User: The target is a putative Se/S carrier protein-like domain-containing protein from Clostridiaceae.

Target sequence: MEKEFHVITFESTHYAIMIEKKLKGKYNVQTIPTPREITASCGLSIMFQNQELDEIIQELINLEVDKNMFDIYKIVKTDKGKKAEQINWR

Starting nanobody, numbered sequentially: QVQLVETGGGLVQPGGSLRLSCTASGFISNSSAMTWYRQAPGKQRELVAVIIVEFEFENYTDSVRGRFTISRDNTKNMVYLQMNSLKPEDTAVYYCNVNSGSSWGQGTQVTVSS

Folding the sequences together gives this model.
Amino acid sequence: MEKEFHVITFESTHYAIMIEKKLKGKYNVQTIPTPREITASCGLSIMFQNQELDEIIQELINLEVDKNMFDIYKIVKTDKGKKAEQINWR
Amino acid sequence: QVQLVETGGGLVQPGGSLRLSCTASGFISNSSAMTWYRQAPGKQRELVAVIIVEFEFENYTDSVRGRFTISRDNTKNMVYLQMNSLKPEDTAVYYCNVNSGSSWGQGTQVTVSS
Repeated sequence: MEKEFHVITFESTHYAIMIEKKLKGKYNVQTIPTPREITASCGLSIMFQNQELDEIIQELINLEVDKNMFDIYKIVKTDKGKKAEQINWR
Repeated sequence: QVQLVETGGGLVQPGGSLRLSCTASGFISNSSAMTWYRQAPGKQRELVAVIIVEFEFENYTDSVRGRFTISRDNTKNMVYLQMNSLKPEDTAVYYCNVNSGSSWGQGTQVTVSS
């Protein structure tokens, strides 16, 4: 069975820290090094599982910051390897 | 609450190797993220490596990529960090963690010096 999870990527470490603080305690999130399948300016990303996707998207939409500072990717593990798919979340 | 004990640190010369171990006192799900962090004197704790067995996911901060390997023995509730080609800048206290929890062990000191 394929395994998948989501990551939030950031344009800067400032945003990674800010979003980690906002989500930690409310959701099951984990800060990780940005997966190699993704090209991003910040080397830190926030991993979360699929069941929290809709709520976390709503949190990001409600923020009073430039939404272009965040991207969301789905990471899928297949028998052929890993791939990343950018989510259109806005 | 899971307790974590780090072992395997020591004094090594540049270019040397060490293998760190992290023993967890309770069940750790395969979906859990097991991480290694390190903290050098006067510096903030930084993430070094992460493993999540369920997703076959391992990743590393750039400064250690290619030199360090994280692994997990699911049967023994153990996580390892194999550190090769050690450099003076790798000197730090190393800690393991589960799911970015607030519970930390005592850590294990790694000192790389000629």

All structures and binding effects here are computed rather than measured, and may be mistaken.

Is p.Ser31Leu + p.Glu56Gly likely to hurt the interaction?

Reply: Yes, it likely does. These changes fall in CDR1 and CDR2, but neither this variant nor the start has a reliable pose, so contacts cannot say why.

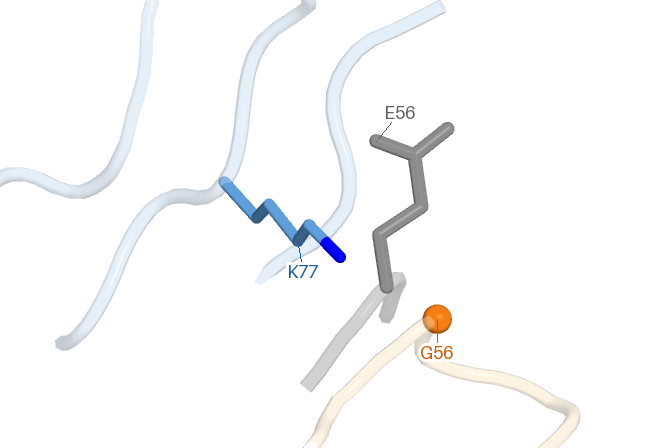
The p.Glu56Gly change near target Lys77, with the old side chain gray, the new one orange and target residues blue. Here and below, any dashes link polar atoms that lie close in one sampled model; a bond that most other predictions lack is treated as absent in the text.

User: Which way does p.Phe55Ser + p.Asn99Ser shift affinity?

Reply: Downward, by prediction. Small polar serines replace a CDR2 ring and a CDR3 amide, and the placement remains uncertain.

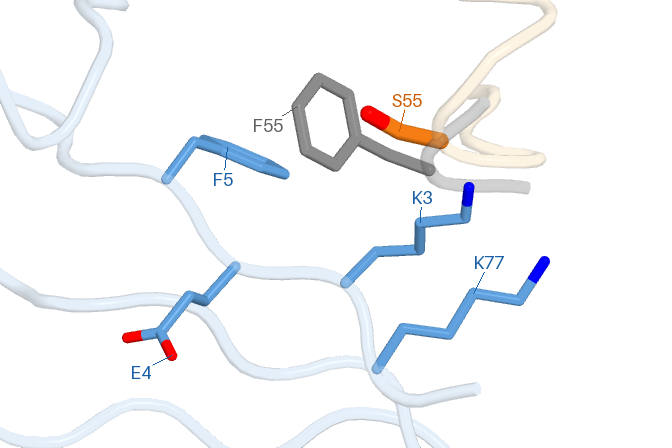
The p.Phe55Ser change near target Lys3, Glu4, Phe5 and Lys77.

User: Would dropping p.Ser31Thr + p.Val50Thr + p.Glu56Leu mean missing a better binder?

Reply: No, predicted binding declines. Without a dependable pose, the loss cannot be traced to any one change.

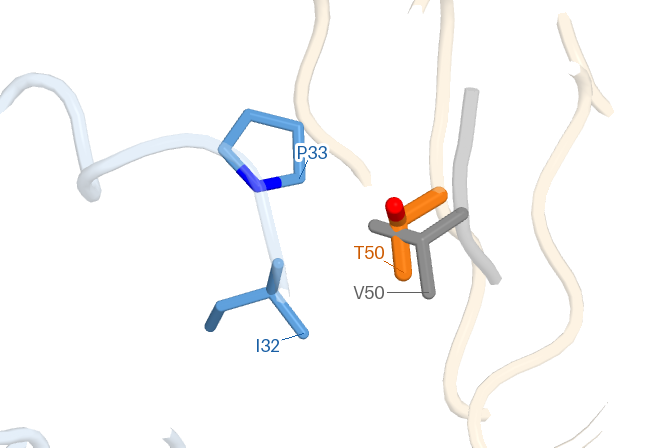
The p.Val50Thr change near target Ile32 and Pro33.

User: Tell me if p.Ser31Thr + p.Asn99Gly compromises binding.

Reply: No, predicted binding is about the same. The nanobody still has no clear placement, and the start remains the running best.

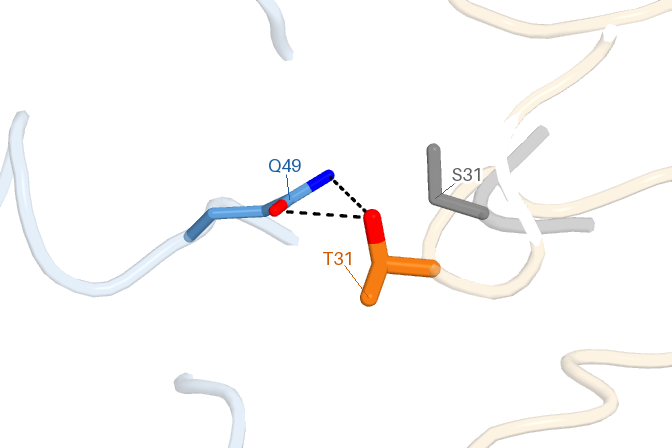
The p.Ser31Thr change near target Gln49.

User: Is p.Phe55Leu likely to weaken the interaction?

Reply: No, it should help. A credible pose now appears, with Leu55 in CDR2 resting against the target's Phe5 and Met47, both on strands. Leucine may fit this hydrophobic patch better than a bulkier, flat ring. This becomes the running best.

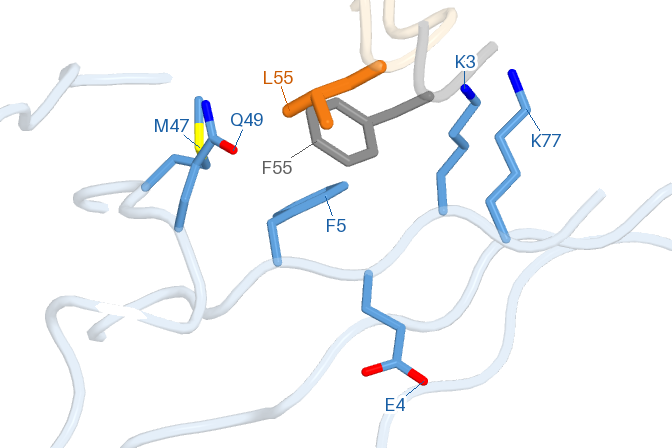
The p.Phe55Leu change near target Phe5, Met47 and Gln49.

User: Predict how p.Ser32Leu shifts affinity.

Reply: It likely stays about level. Neither serine nor leucine at this CDR1 position keeps a steady hold on the target, and the change is not kept.

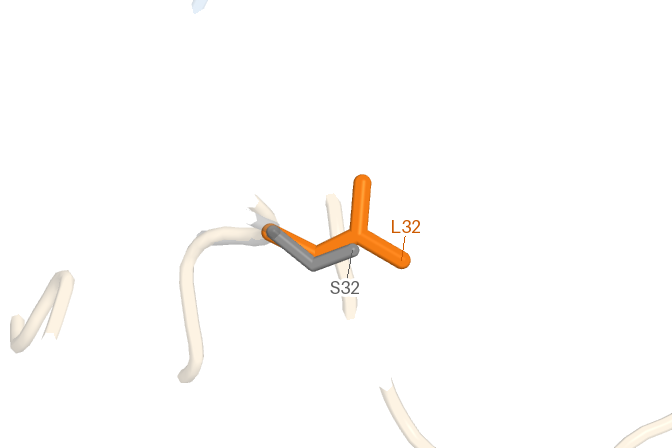
The p.Ser32Leu change, with no target residue close enough to draw.

User: If I skip p.Phe57Tyr + p.Asn99Gln + p.Ser100Asn, do I miss a better binder?

Reply: Yes, it is predicted to bind better and becomes the running best. Tyr57 lies against the target's Phe5 and Ile32, as phenylalanine did. In CDR3, Asn99 only grazed the target's Gln30, whereas the longer Gln99 packs there and hydrogen-bonds to the target's Asn28.

Asn100 also bonds to Asn28, replacing serine's backbone hydrogen bond to target Lys24 and its bond to Gln30. The binder's Leu55 loses touch with Met47. Amides can both donate and accept hydrogen bonds, which may suit this polar patch, but no change is tested alone.

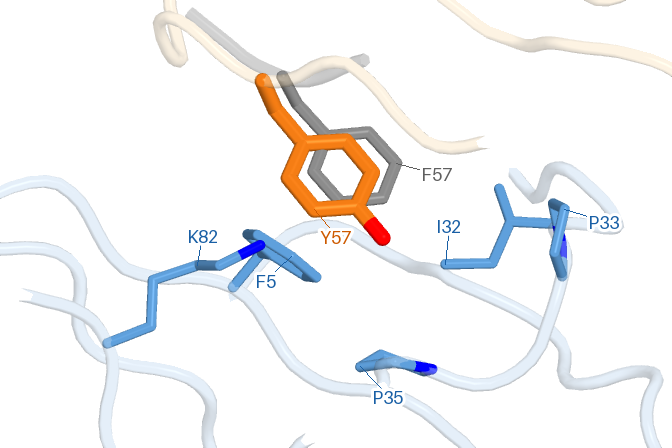
The p.Phe57Tyr change near target Phe5, Ile32 and Pro33.

User: Does p.Ser32Leu + p.Glu58Asp compromise binding?

Reply: No, it strengthens predicted binding, and both changes join the running best. Neither position touches the target consistently before or after, so contacts leave the gain unexplained. Leu32 alone made little difference earlier, though in a different background.

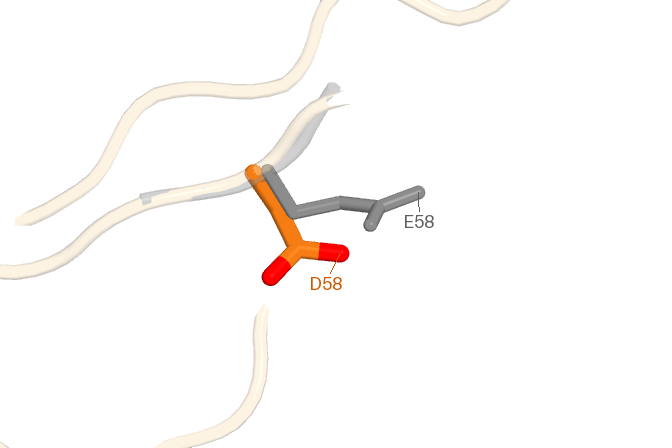
The p.Glu58Asp change, with no target residue close enough to draw.

User: Should I expect p.Val50Met to hurt the interaction?

Reply: Yes, it likely hurts badly. Val50 in CDR2 sits against the target's Ile32, and methionine reaches Pro33 as well. The binder's Tyr57 gains target Pro35 but loses Ile32, while its Ala33 loses target Gln30. The longer side chain seems to push neighboring contacts out of place.

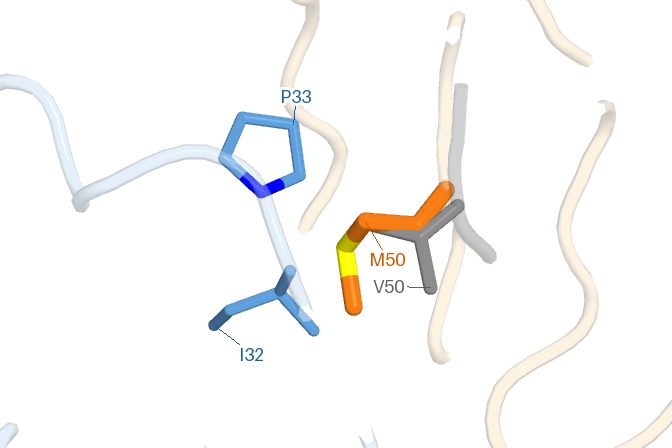
The p.Val50Met change near target Ile32 and Pro33.

User: In which direction does p.Ser31Gly + p.Tyr57Ser + p.Asn100Tyr move affinity?

Reply: Sharply downward in the prediction, and the pose becomes unreliable. Previously, Ser31 brushed the target's Gln49, Tyr57 covered its Phe5 and Ile32, and Asn100 bonded to its Asn28. Losing the ring or the amide could be costly, but their effects cannot be separated.

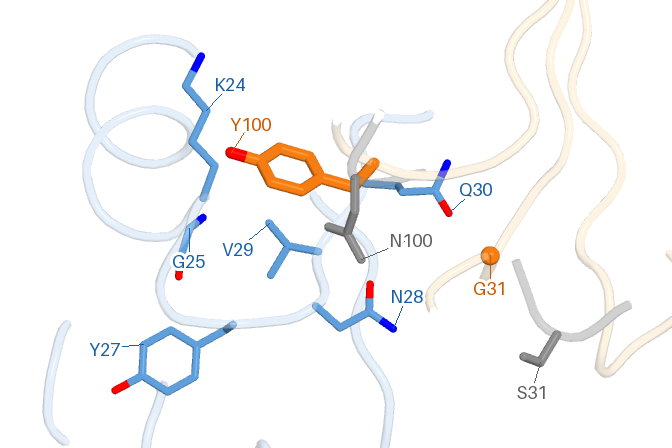
The p.Asn100Tyr and p.Ser31Gly changes, with target Lys24, Asn28 and Gln30 among the residues drawn.

User: I'm tempted to drop p.Leu55Phe + p.Glu56Asp + p.Tyr57Ile. Would I lose a better binder?

Reply: No, binding is expected to decline. Phe55 lies against the target's Met47 and Gln49, leaving the Phe5 contact that leucine made. Ile57 keeps Phe5 but loses tyrosine's contact with target Ile32. Asp56 preserves glutamate's packing and salt bridge with target Lys77, so the rearranged hydrophobic contacts are the likelier cause.

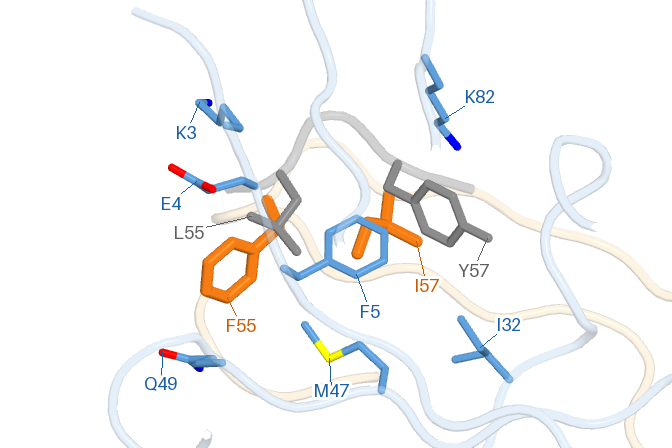
The p.Leu55Phe and p.Tyr57Ile changes near target Phe5, Ile32, Met47 and Gln49.

User: Tell me whether p.Ile52Val + p.Gly101Asn impairs binding.

Reply: It doesn't; predicted binding improves, making this the running best. Ile52 in CDR2 hardly meets the target's Met47, while the smaller valine settles against it. Position 101 in CDR3 has no lasting target contact either way. A closer fit at 52 is plausible, though this pair doesn't isolate it.

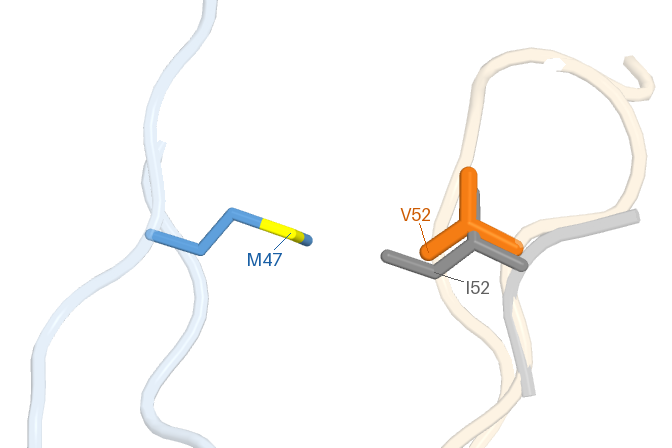
The p.Ile52Val change near target Met47.

User: Is p.Val53Ala likely to harm the interaction?

Reply: No, it probably stays about the same. Neither side chain at this CDR2 position engages the target steadily, and the running best keeps valine.

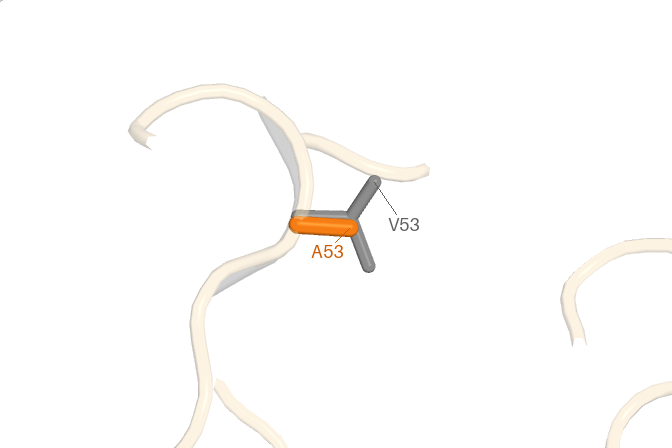
The p.Val53Ala change, with no target residue close enough to draw.

User: Predict the direction of the affinity shift for p.Leu55Glu.

Reply: Downward; affinity likely drops. Glutamate retains leucine's contact with the target's Phe5 and adds a hydrogen bond to the backbone of target Glu4. That bond may not repay the cost of placing a charge against a hydrophobic surface.

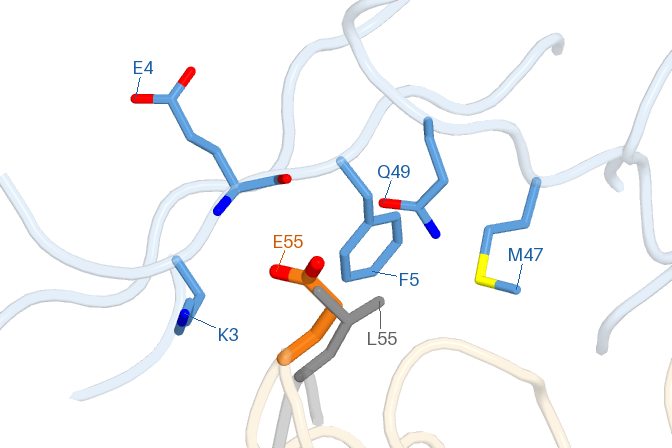
The p.Leu55Glu change near target Glu4, Phe5 and Met47.

User: Would leaving out p.Asn30Ile + p.Ser102Asp cost me a better binder?

Reply: No, it is predicted to bind about the same, so neither change is kept. Position 30 in CDR1 makes no stable contact as either residue. Asp102 in CDR3 forms a salt bridge with the target's Lys24, where serine had no steady partner. Competition from water may limit that bridge's value.

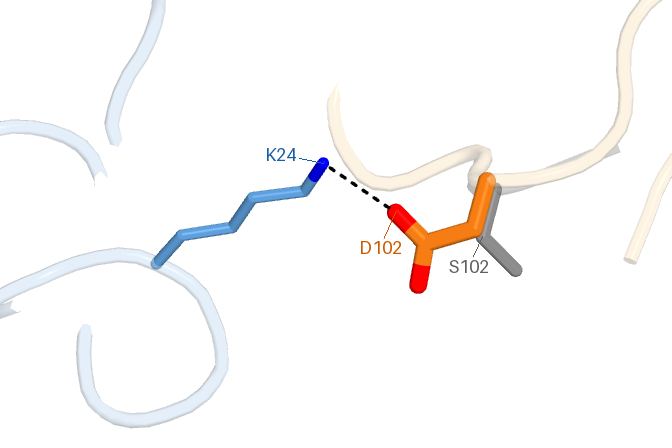
The p.Ser102Asp change near target Lys24.

User: Does p.Glu56Asp on its own compromise binding?

Reply: No, predicted binding is essentially intact. In the running best, Glu56 packs against the target's Lys3 and Lys77. Aspartate trades that packing for a backbone hydrogen bond and a salt bridge with Lys77. Either acid appears to suit these lysines, and glutamate stays.

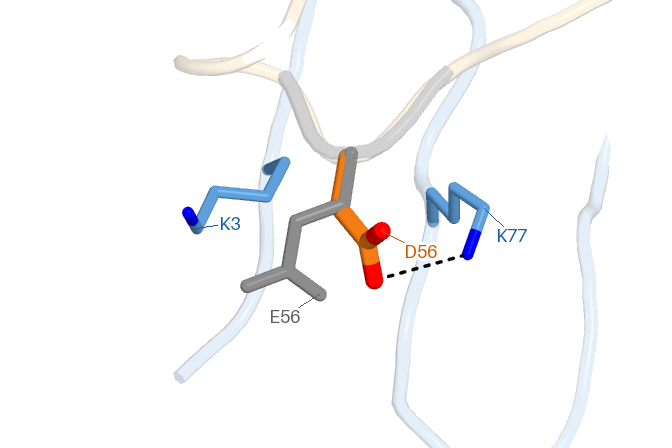
The p.Glu56Asp change near target Lys3 and Lys77.

User: Which design is best overall, and what does this target want from a binder?

Reply: The best carries p.Ser32Leu + p.Ile52Val + p.Phe55Leu + p.Phe57Tyr + p.Glu58Asp + p.Asn99Gln + p.Ser100Asn + p.Gly101Asn. It is predicted to bind far better than the start, with a confidently modelled interface.

Its sequence: QVQLVETGGGLVQPGGSLRLSCTASGFISNSLAMTWYRQAPGKQRELVAVIVVELEYDNYTDSVRGRFTISRDNTKNMVYLQMNSLKPEDTAVYYCNVQNNSSWGQGTQVTVSS

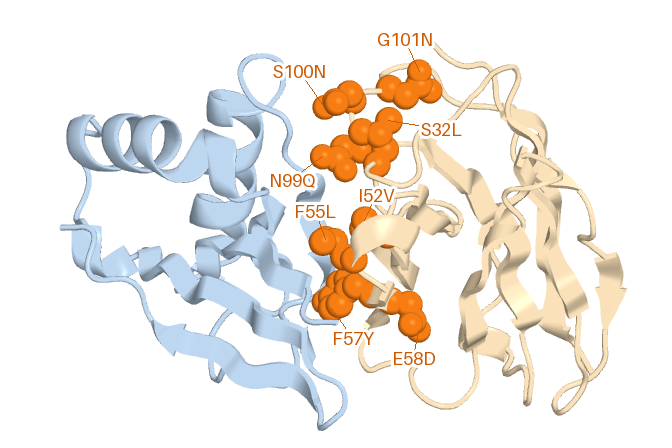
The whole final complex, with the target pale blue, the binder pale orange and side chains that differ from the start as orange spheres.

The predictions favor a closely fitted hydrophobic CDR2 against the target's strands: Val50 on Ile32, Val52 on Met47, Leu55 on Phe5, and an aromatic Tyr57 spanning Phe5 and Ile32. The binder's framework Leu47 extends this patch onto target Ile32 and Pro33. Leucine at 55 has the clearest support, since it helps as a lone change.

Around that patch, they favor an acid at 56 beside target Lys77, and the amides Gln99 and Asn100 bonding to target Asn28, though these amides only arrive as part of a group. Hydrogen bonds involving backbone also link the binder's Ser31, Glu54 and Asn59 to target Gln49, Lys3 and Pro33, respectively. The binder's Arg65 lies against target Arg36, a pairing of like charges that no variant tests.

The predictions disfavor methionine at 50 and phenylalanine or glutamate at 55. Variants that remove the ring at 57 or the acid at 56 also fare worse, though always alongside other changes. An added contact does not ensure better predicted binding, especially when it disturbs the packing around it.